Student: How does a binder cover a site where greasy helix side chains sit right beside charged and polar ones? The target is a DUF1292 domain-containing protein from Clostridiaceae, and the binder is a nanobody, numbered sequentially rather than by an antibody scheme.

Target: METNRLISVINQKGEKVDLEFIDSIKVDGNEYVIAGPKDSNEAYAYKSMIKNGETVYLSIGEGEEFRKVLQKYNQH

Starting nanobody: QLQLVESGGGLVQAGGSLRLSCTASGSTYHMGWFRQGPGKEREFVAYINWDGSDPYYADSVKGRFTISRDNAKNTLYLQMNSLKSEDTAVYYCAANSRPGNLRLVWGKGTRVTVSS

The two are predicted to dock like this:
Amino acid sequence: METNRLISVINQKGEKVDLEFIDSIKVDGNEYVIAGPKDSNEAYAYKSMIKNGETVYLSIGEGEEFRKVLQKYNQH
Amino acid sequence: QLQLVESGGGLVQAGGSLRLSCTASGSTYHMGWFRQGPGKEREFVAYINWDGSDPYYADSVKGRFTISRDNAKNTLYLQMNSLKSEDTAVYYCAANSRPGNLRLVWGKGTRVTVSS
């Protein structure tokens, strides 16, 4: 039985939400997980970070960091 | 369904200028331009926020290209000045329809050829 991979991310409001894992990429030495709502064609980036000894996935906003990730994700 | 249609491509001499347009047929959020030169991978050119703020450029085009948008016309622009032969490419308009969404909708492209 195949199960969907879910990961818990922290959105811009600081809330934990579960999203379907899509991929991971590295940009400028930082690691990002790409995830989206189940049954959608949407993909969002969350920065992998260590907080209080645990790995967390944090939203990256709409600034320069987002633009770099967007560029990398959409390059051939 | 969102569709993007580019126009304004053509043949231009080095040092010249050209302005590209992209008209969207639906809701857009952030918009940008990518290009693909002969035998090369598609590369980022410029990006602009939904409200026309915070333009961002690839290093290779900074100071020469200007991205802007007119939301009343649902149209994205790329003003290209001081063109070089290395700018020869098919230029693609791209947009997302939701904040933070990395999956872009793509136009079919418009060809720009810069001759020396």

Tutor: It has to bury the nonpolar surface while leaving polar groups a partner or access to water. Every structure and binding effect here is computed, not measured. Each candidate is compared with the reference, the best design so far.

Student: Binder G100 makes a backbone hydrogen bond to target E62. Judge G100D: does binding drop?

Tutor: No, it is predicted to hold steady, and the reference stays. Aspartate rests on target Y44 but brings a like charge near E62, which loses its hydrogen bonds to binder positions 100 and 30. Gains and losses may cancel.

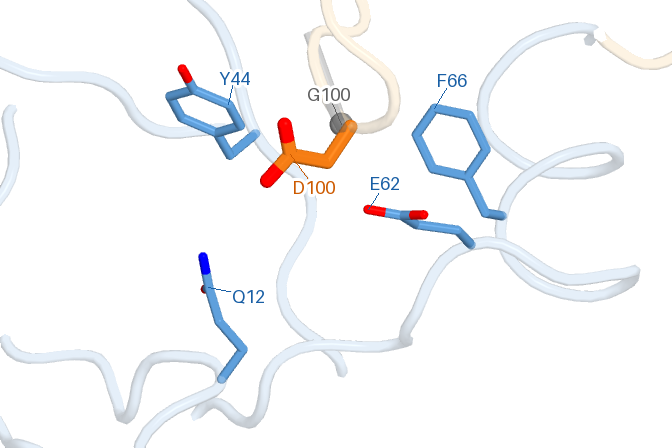
G100D beside target Y44 and E62, with the old side chain gray, the new one orange and target residues blue. Throughout, dashed lines are the polar contacts of just the one model drawn; only those that persist from model to model count as bonds in the text.

Student: Binder N101 touches target E42 and Y44 and bonds to the A43 backbone, while binder R103 contacts target N41 and A43. If both changed along with the glycine, as G100Y/N101F/R103L, would binding suffer?

Tutor: Yes, predicted binding suffers. All three new side chains find packing, but the hydrogen bonds from 101 and 103 disappear, and binder F34 and W106 leave target N74. Those losses may outweigh the packing, though no single edit can be blamed.

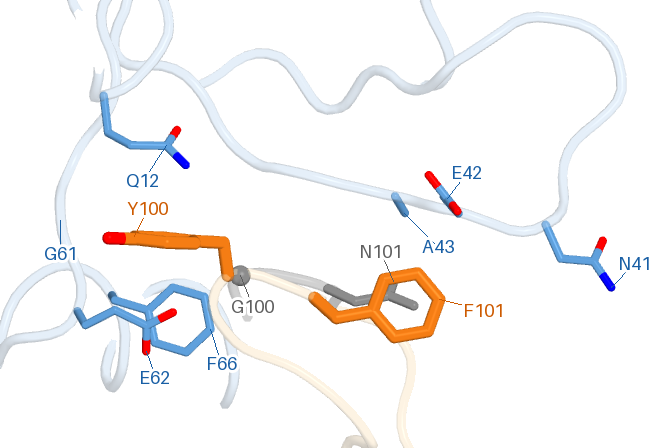
N101F and G100Y near target Q12, N41, E42 and E62.

Student: Binder H30 bonds to target E62, Y56 lies against target R67, and L104 covers target L70 and N74. Is binding diminished in H30R/Y56E/L104T?

Tutor: Yes, diminished in the prediction. Salt bridges form with target E62 and R67, but threonine hardly reaches its neighbours, and binder F34, E41 and F44 lose contacts. The charge pairs apparently fail to repay the lost packing.

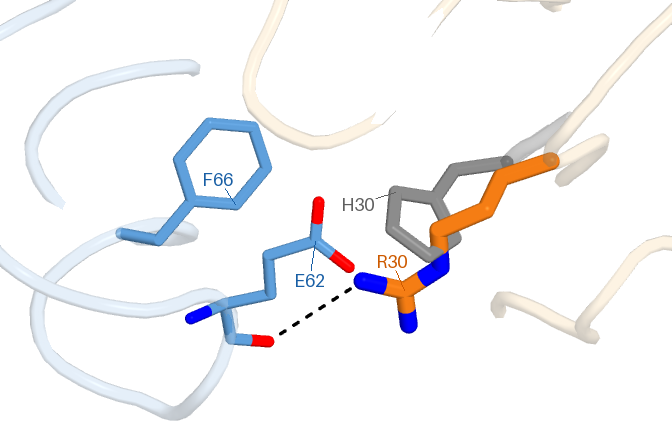
H30R beside target E62 and F66.

Student: Binder D54 only grazes target R67. Could D54E weaken the interaction?

Tutor: Unlikely; it is expected to stay similar. The longer acid forms a salt bridge with R67, perhaps worth little in competition with water. The starting design remains the reference.

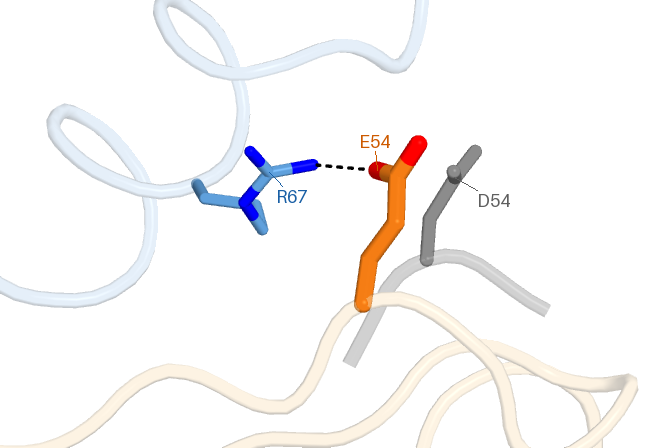
D54E beside target R67.

Student: Back to binder L104, on target L70 and N74. Is it correct that L104V outperforms the reference?

Tutor: Correct; predicted binding improves, and this becomes the reference. Valine keeps target N74 but gives up L70, and binder E41 leaves target H76. The contacts don't explain the gain.

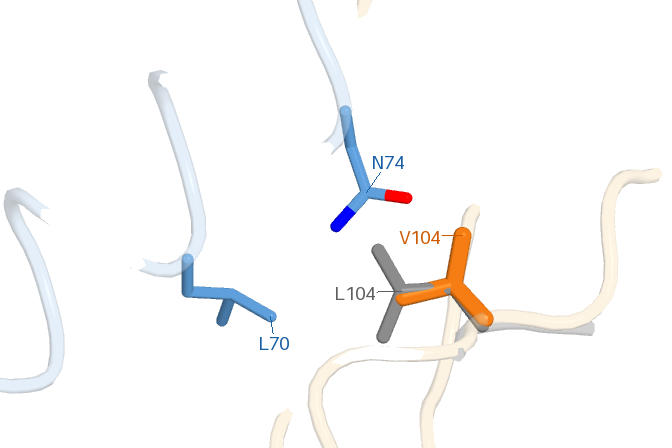
L104V beside target L70 and N74.

Student: Binder Y56 leans on target R67. Judge Y56W: does binding drop?

Tutor: No, modelled binding holds steady, so tyrosine stays. Tryptophan keeps target R67 and adds K68. Either ring offers arginine a flat face, which may be all this position needs.

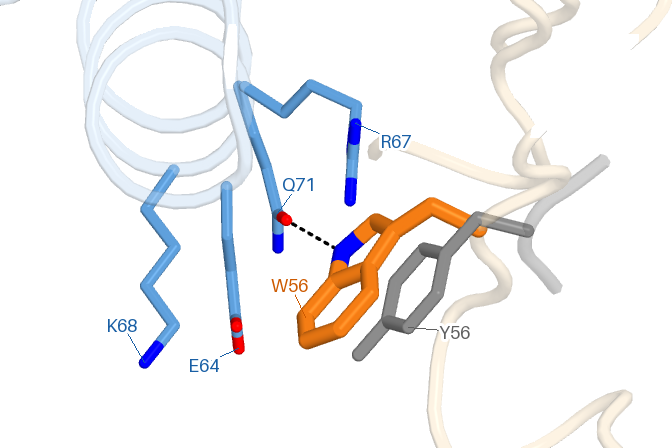
Y56W near target R67 and K68.

Student: If N101V replaced the binder asparagine that bonds to target A43 and touches E42 and Y44, would binding suffer?

Tutor: No, it is predicted to hold steady, and the reference is unchanged. Valine keeps both packing partners without the hydrogen bond, suggesting that a compact fit can suffice.

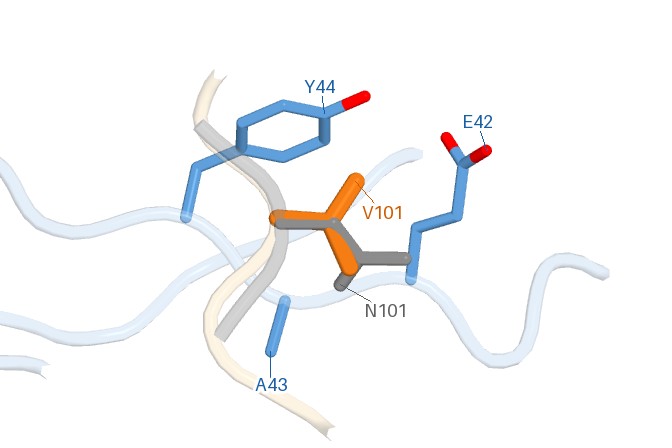
N101V among target E42, A43 and Y44.

Student: Binder L102 sits in a pocket of target I34, A43, Y44, A45, F66, V69, L70 and Y73. Is binding diminished in L102V?

Tutor: No; it is predicted to be enhanced, and the reference now carries L102V/L104V. Valine loses target Y44, A45 and V69 but retains the rest, along with backbone hydrogen bonds to A43 and N74. Binder R98 also gains packing against target E42. A shorter, beta-branched side chain may seat the loop more comfortably.

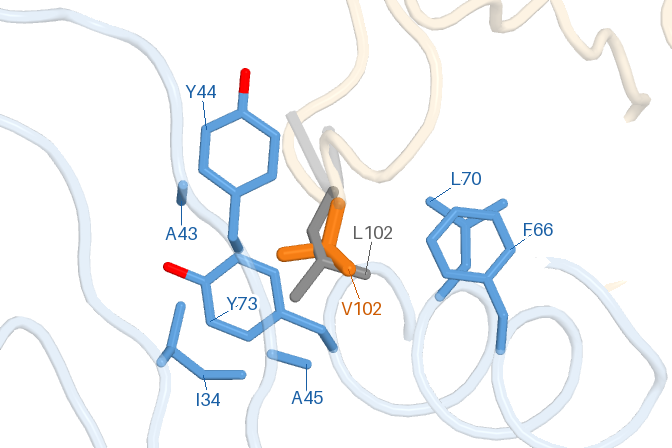
L102V among target I34, A43, F66, L70 and Y73.

Student: Binder N101 still bonds to target A43, between E42 and Y44. Could N101Y weaken the interaction?

Tutor: Yes, the prediction is much weaker binding. Tyrosine bonds to the target N41 backbone instead and leaves Y44, while binder V102 loses target L70. The large ring may unsettle its neighbour in the pocket.

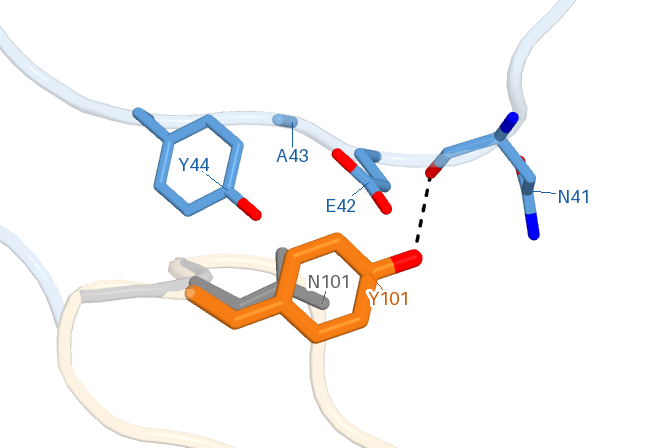
N101Y among target N41, E42, A43 and Y44.

Student: Binder Y47 covers target R67 and L70, R98 forms a salt bridge with target E42, and V102 occupies the pocket. Does Y47E/R98Y/V102Y outperform the reference?

Tutor: No; it is predicted to underperform by a wide margin. No reliable bound arrangement emerges, so the new contacts are unknown. Crowding the pocket, removing the charge pair and losing aromatic packing are all plausible causes.

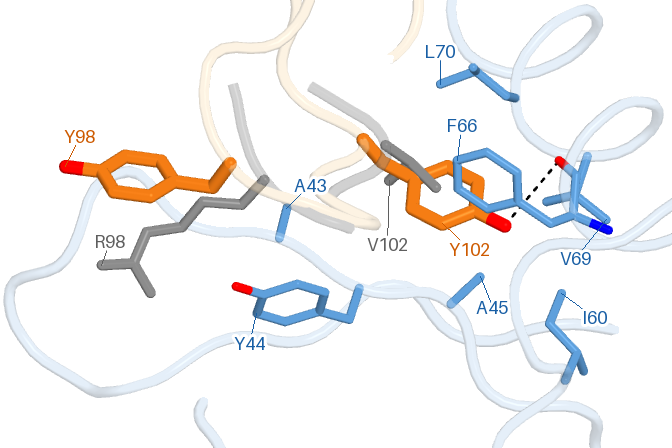
V102Y and R98Y with target A43, Y44, F66 and L70.

Student: Binder R103 bonds to the target N41 backbone and touches A43. Judge R103P: does binding drop?

Tutor: Yes, predicted binding drops steeply, and the binder's placement becomes too uncertain to describe. Proline restricts the backbone and removes its amide hydrogen, which could distort the loop next to binder V102.

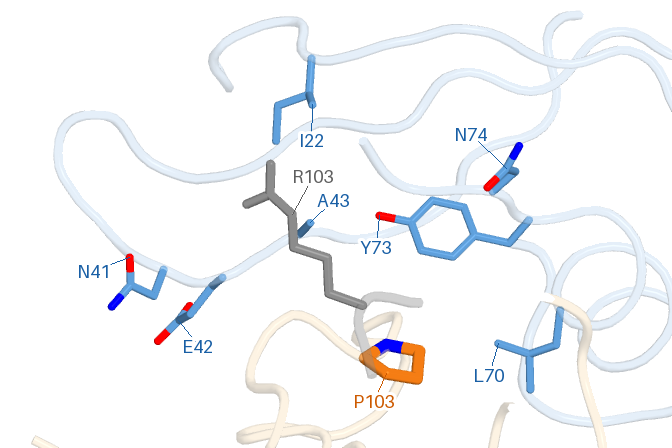
R103P with target N41, A43, Y73 and N74.

Student: Binder P99 only brushes target Y44 and E62. With P99Y, would binding suffer?

Tutor: Yes, it is expected to suffer, although tyrosine bonds to target Q12 and lies against E62. Added contacts don't account for a loss; perhaps proline helps hold the loop's shape.

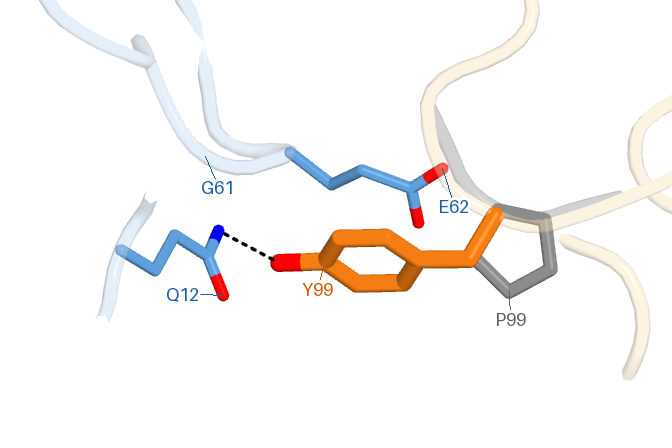
P99Y near target Q12, G61 and E62.

Student: In this reference, binder H30 bonds to target E62 and touches F66. Is binding diminished in H30K?

Tutor: Yes, greatly diminished in the prediction. Lysine forms a salt bridge with E62 and still touches F66, so the contacts offer no clear cause. A charge may be costly to shield from water so close to the nonpolar patch.

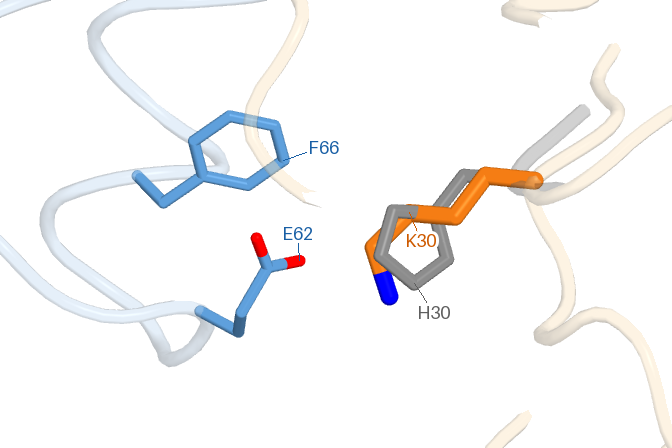
H30K beside target E62 and F66.

Student: Take that same histidine, plus binder D54, with no stable target contact, and V104, on target N74. Could H30A/D54I/V104L weaken the interaction?

Tutor: Unlikely; it is predicted to strengthen it, and all three edits enter the reference. Alanine gives up target E62 and only skims F66 and L70, isoleucine finds no lasting partner, and leucine regains target L70 alongside N74. A small residue at 30 may suit this nonpolar edge, but the credit can't be divided. Since valine scores above leucine at 104 in the earlier comparison, the return to leucine need not be helping.

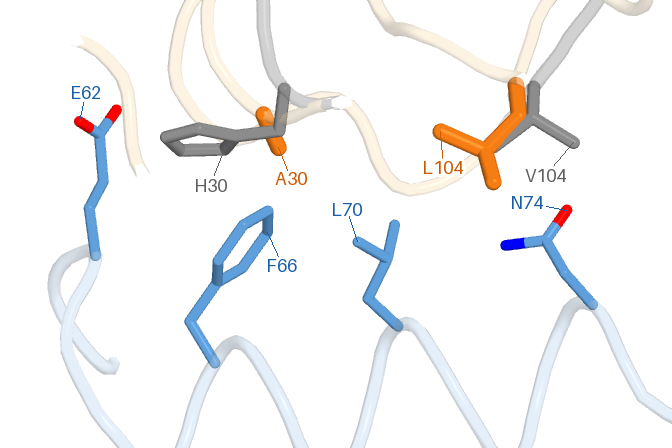
V104L and H30A near target E62, F66, L70 and N74.

Student: Binder N101 retains its bond to target A43 and its contacts with E42 and Y44. Is it correct that N101D outperforms the reference?

Tutor: Incorrect; its computed binding is far poorer. Aspartate keeps the hydrogen bond but loses the packing, and binder V102 loses target F66. Repulsion from target E42 is a likely reason, since the shape hardly changes.

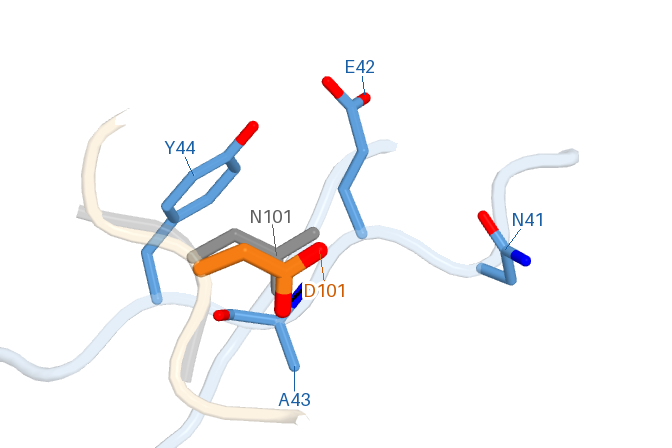
N101D among target N41, E42, A43 and Y44.

Student: Binder Y56 still rests against target R67. Judge Y56E alone: does binding drop?

Tutor: Yes, it drops sharply in the prediction. Glutamate touches R67 and forms a salt bridge with it. With tyrosine and tryptophan performing alike, a broad ring seems more valuable here than an opposite charge.

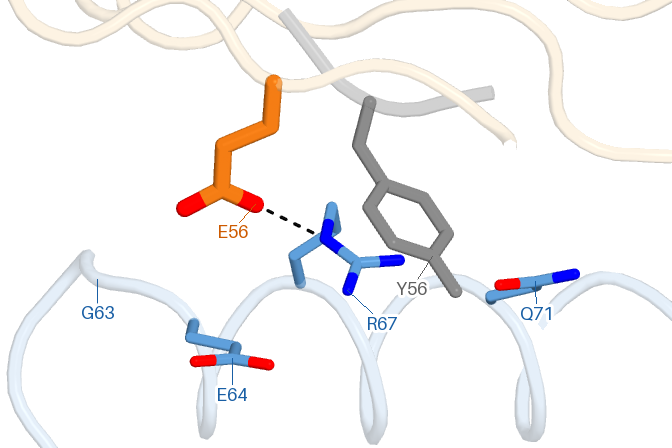
Y56E near target E64 and R67.

Student: If N101F replaced the binder asparagine lying against target E42, A43 and Y44, would binding suffer?

Tutor: Yes, modelled binding suffers badly. Phenylalanine touches E42 and Y44 without the A43 bond, while binder R98, V102 and R103 lose packing on target E42, F66 and N41, respectively. Valine lacks that bond too and is tolerated, albeit in an earlier reference, so bulk is the likelier problem.

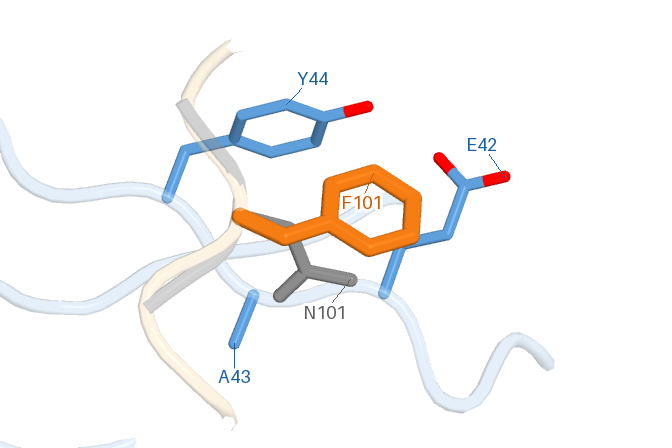
N101F among target E42, A43 and Y44.

Student: Which candidate ranks highest overall?

Tutor: The one differing from the start by H30A/D54I/L102V. It is predicted to bind far better than the start, with a confidently modelled interface.

Its sequence: QLQLVESGGGLVQAGGSLRLSCTASGSTYAMGWFRQGPGKEREFVAYINWDGSIPYYADSVKGRFTISRDNAKNTLYLQMNSLKSEDTAVYYCAANSRPGNVRLVWGKGTRVTVSS

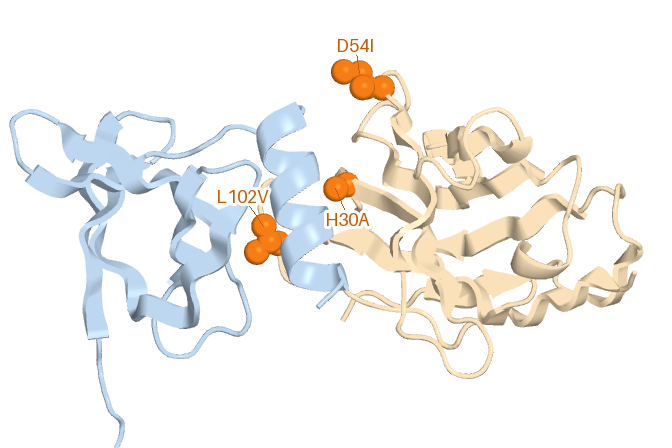
The whole final complex, with the target pale blue, the binder pale orange and side chains that differ from the start as orange spheres.

Student: So what does this target want from a binder?

Tutor: The predictions favor a loop that puts a compact hydrophobic residue at 102, valine over leucine, against target I34, A43, F66, L70 and Y73, with backbone bonds to A43 and N74. Beside it, binder position 101 does best small and uncharged. Binder R98, G100 and R103 engage target E42, E62 and N41, and proline is preferred to tyrosine at 99.

Along the target helix, they favor an aromatic residue at binder position 56 against target R67. Binder Y47 and F44 cover target R67, L70 and Q71, while binder F34, W106 and a leucine or valine at 104 surround target N74. Alanine at 30 and isoleucine at 54 are supported only as part of a combination.

They disfavor rings or a negative charge at binder position 101, proline at 103, lysine at 30 and glutamate at 56. No candidate that adds a salt bridge improves predicted binding, so preserve the fit of the loop and the aromatic packing before pairing up the target's charges.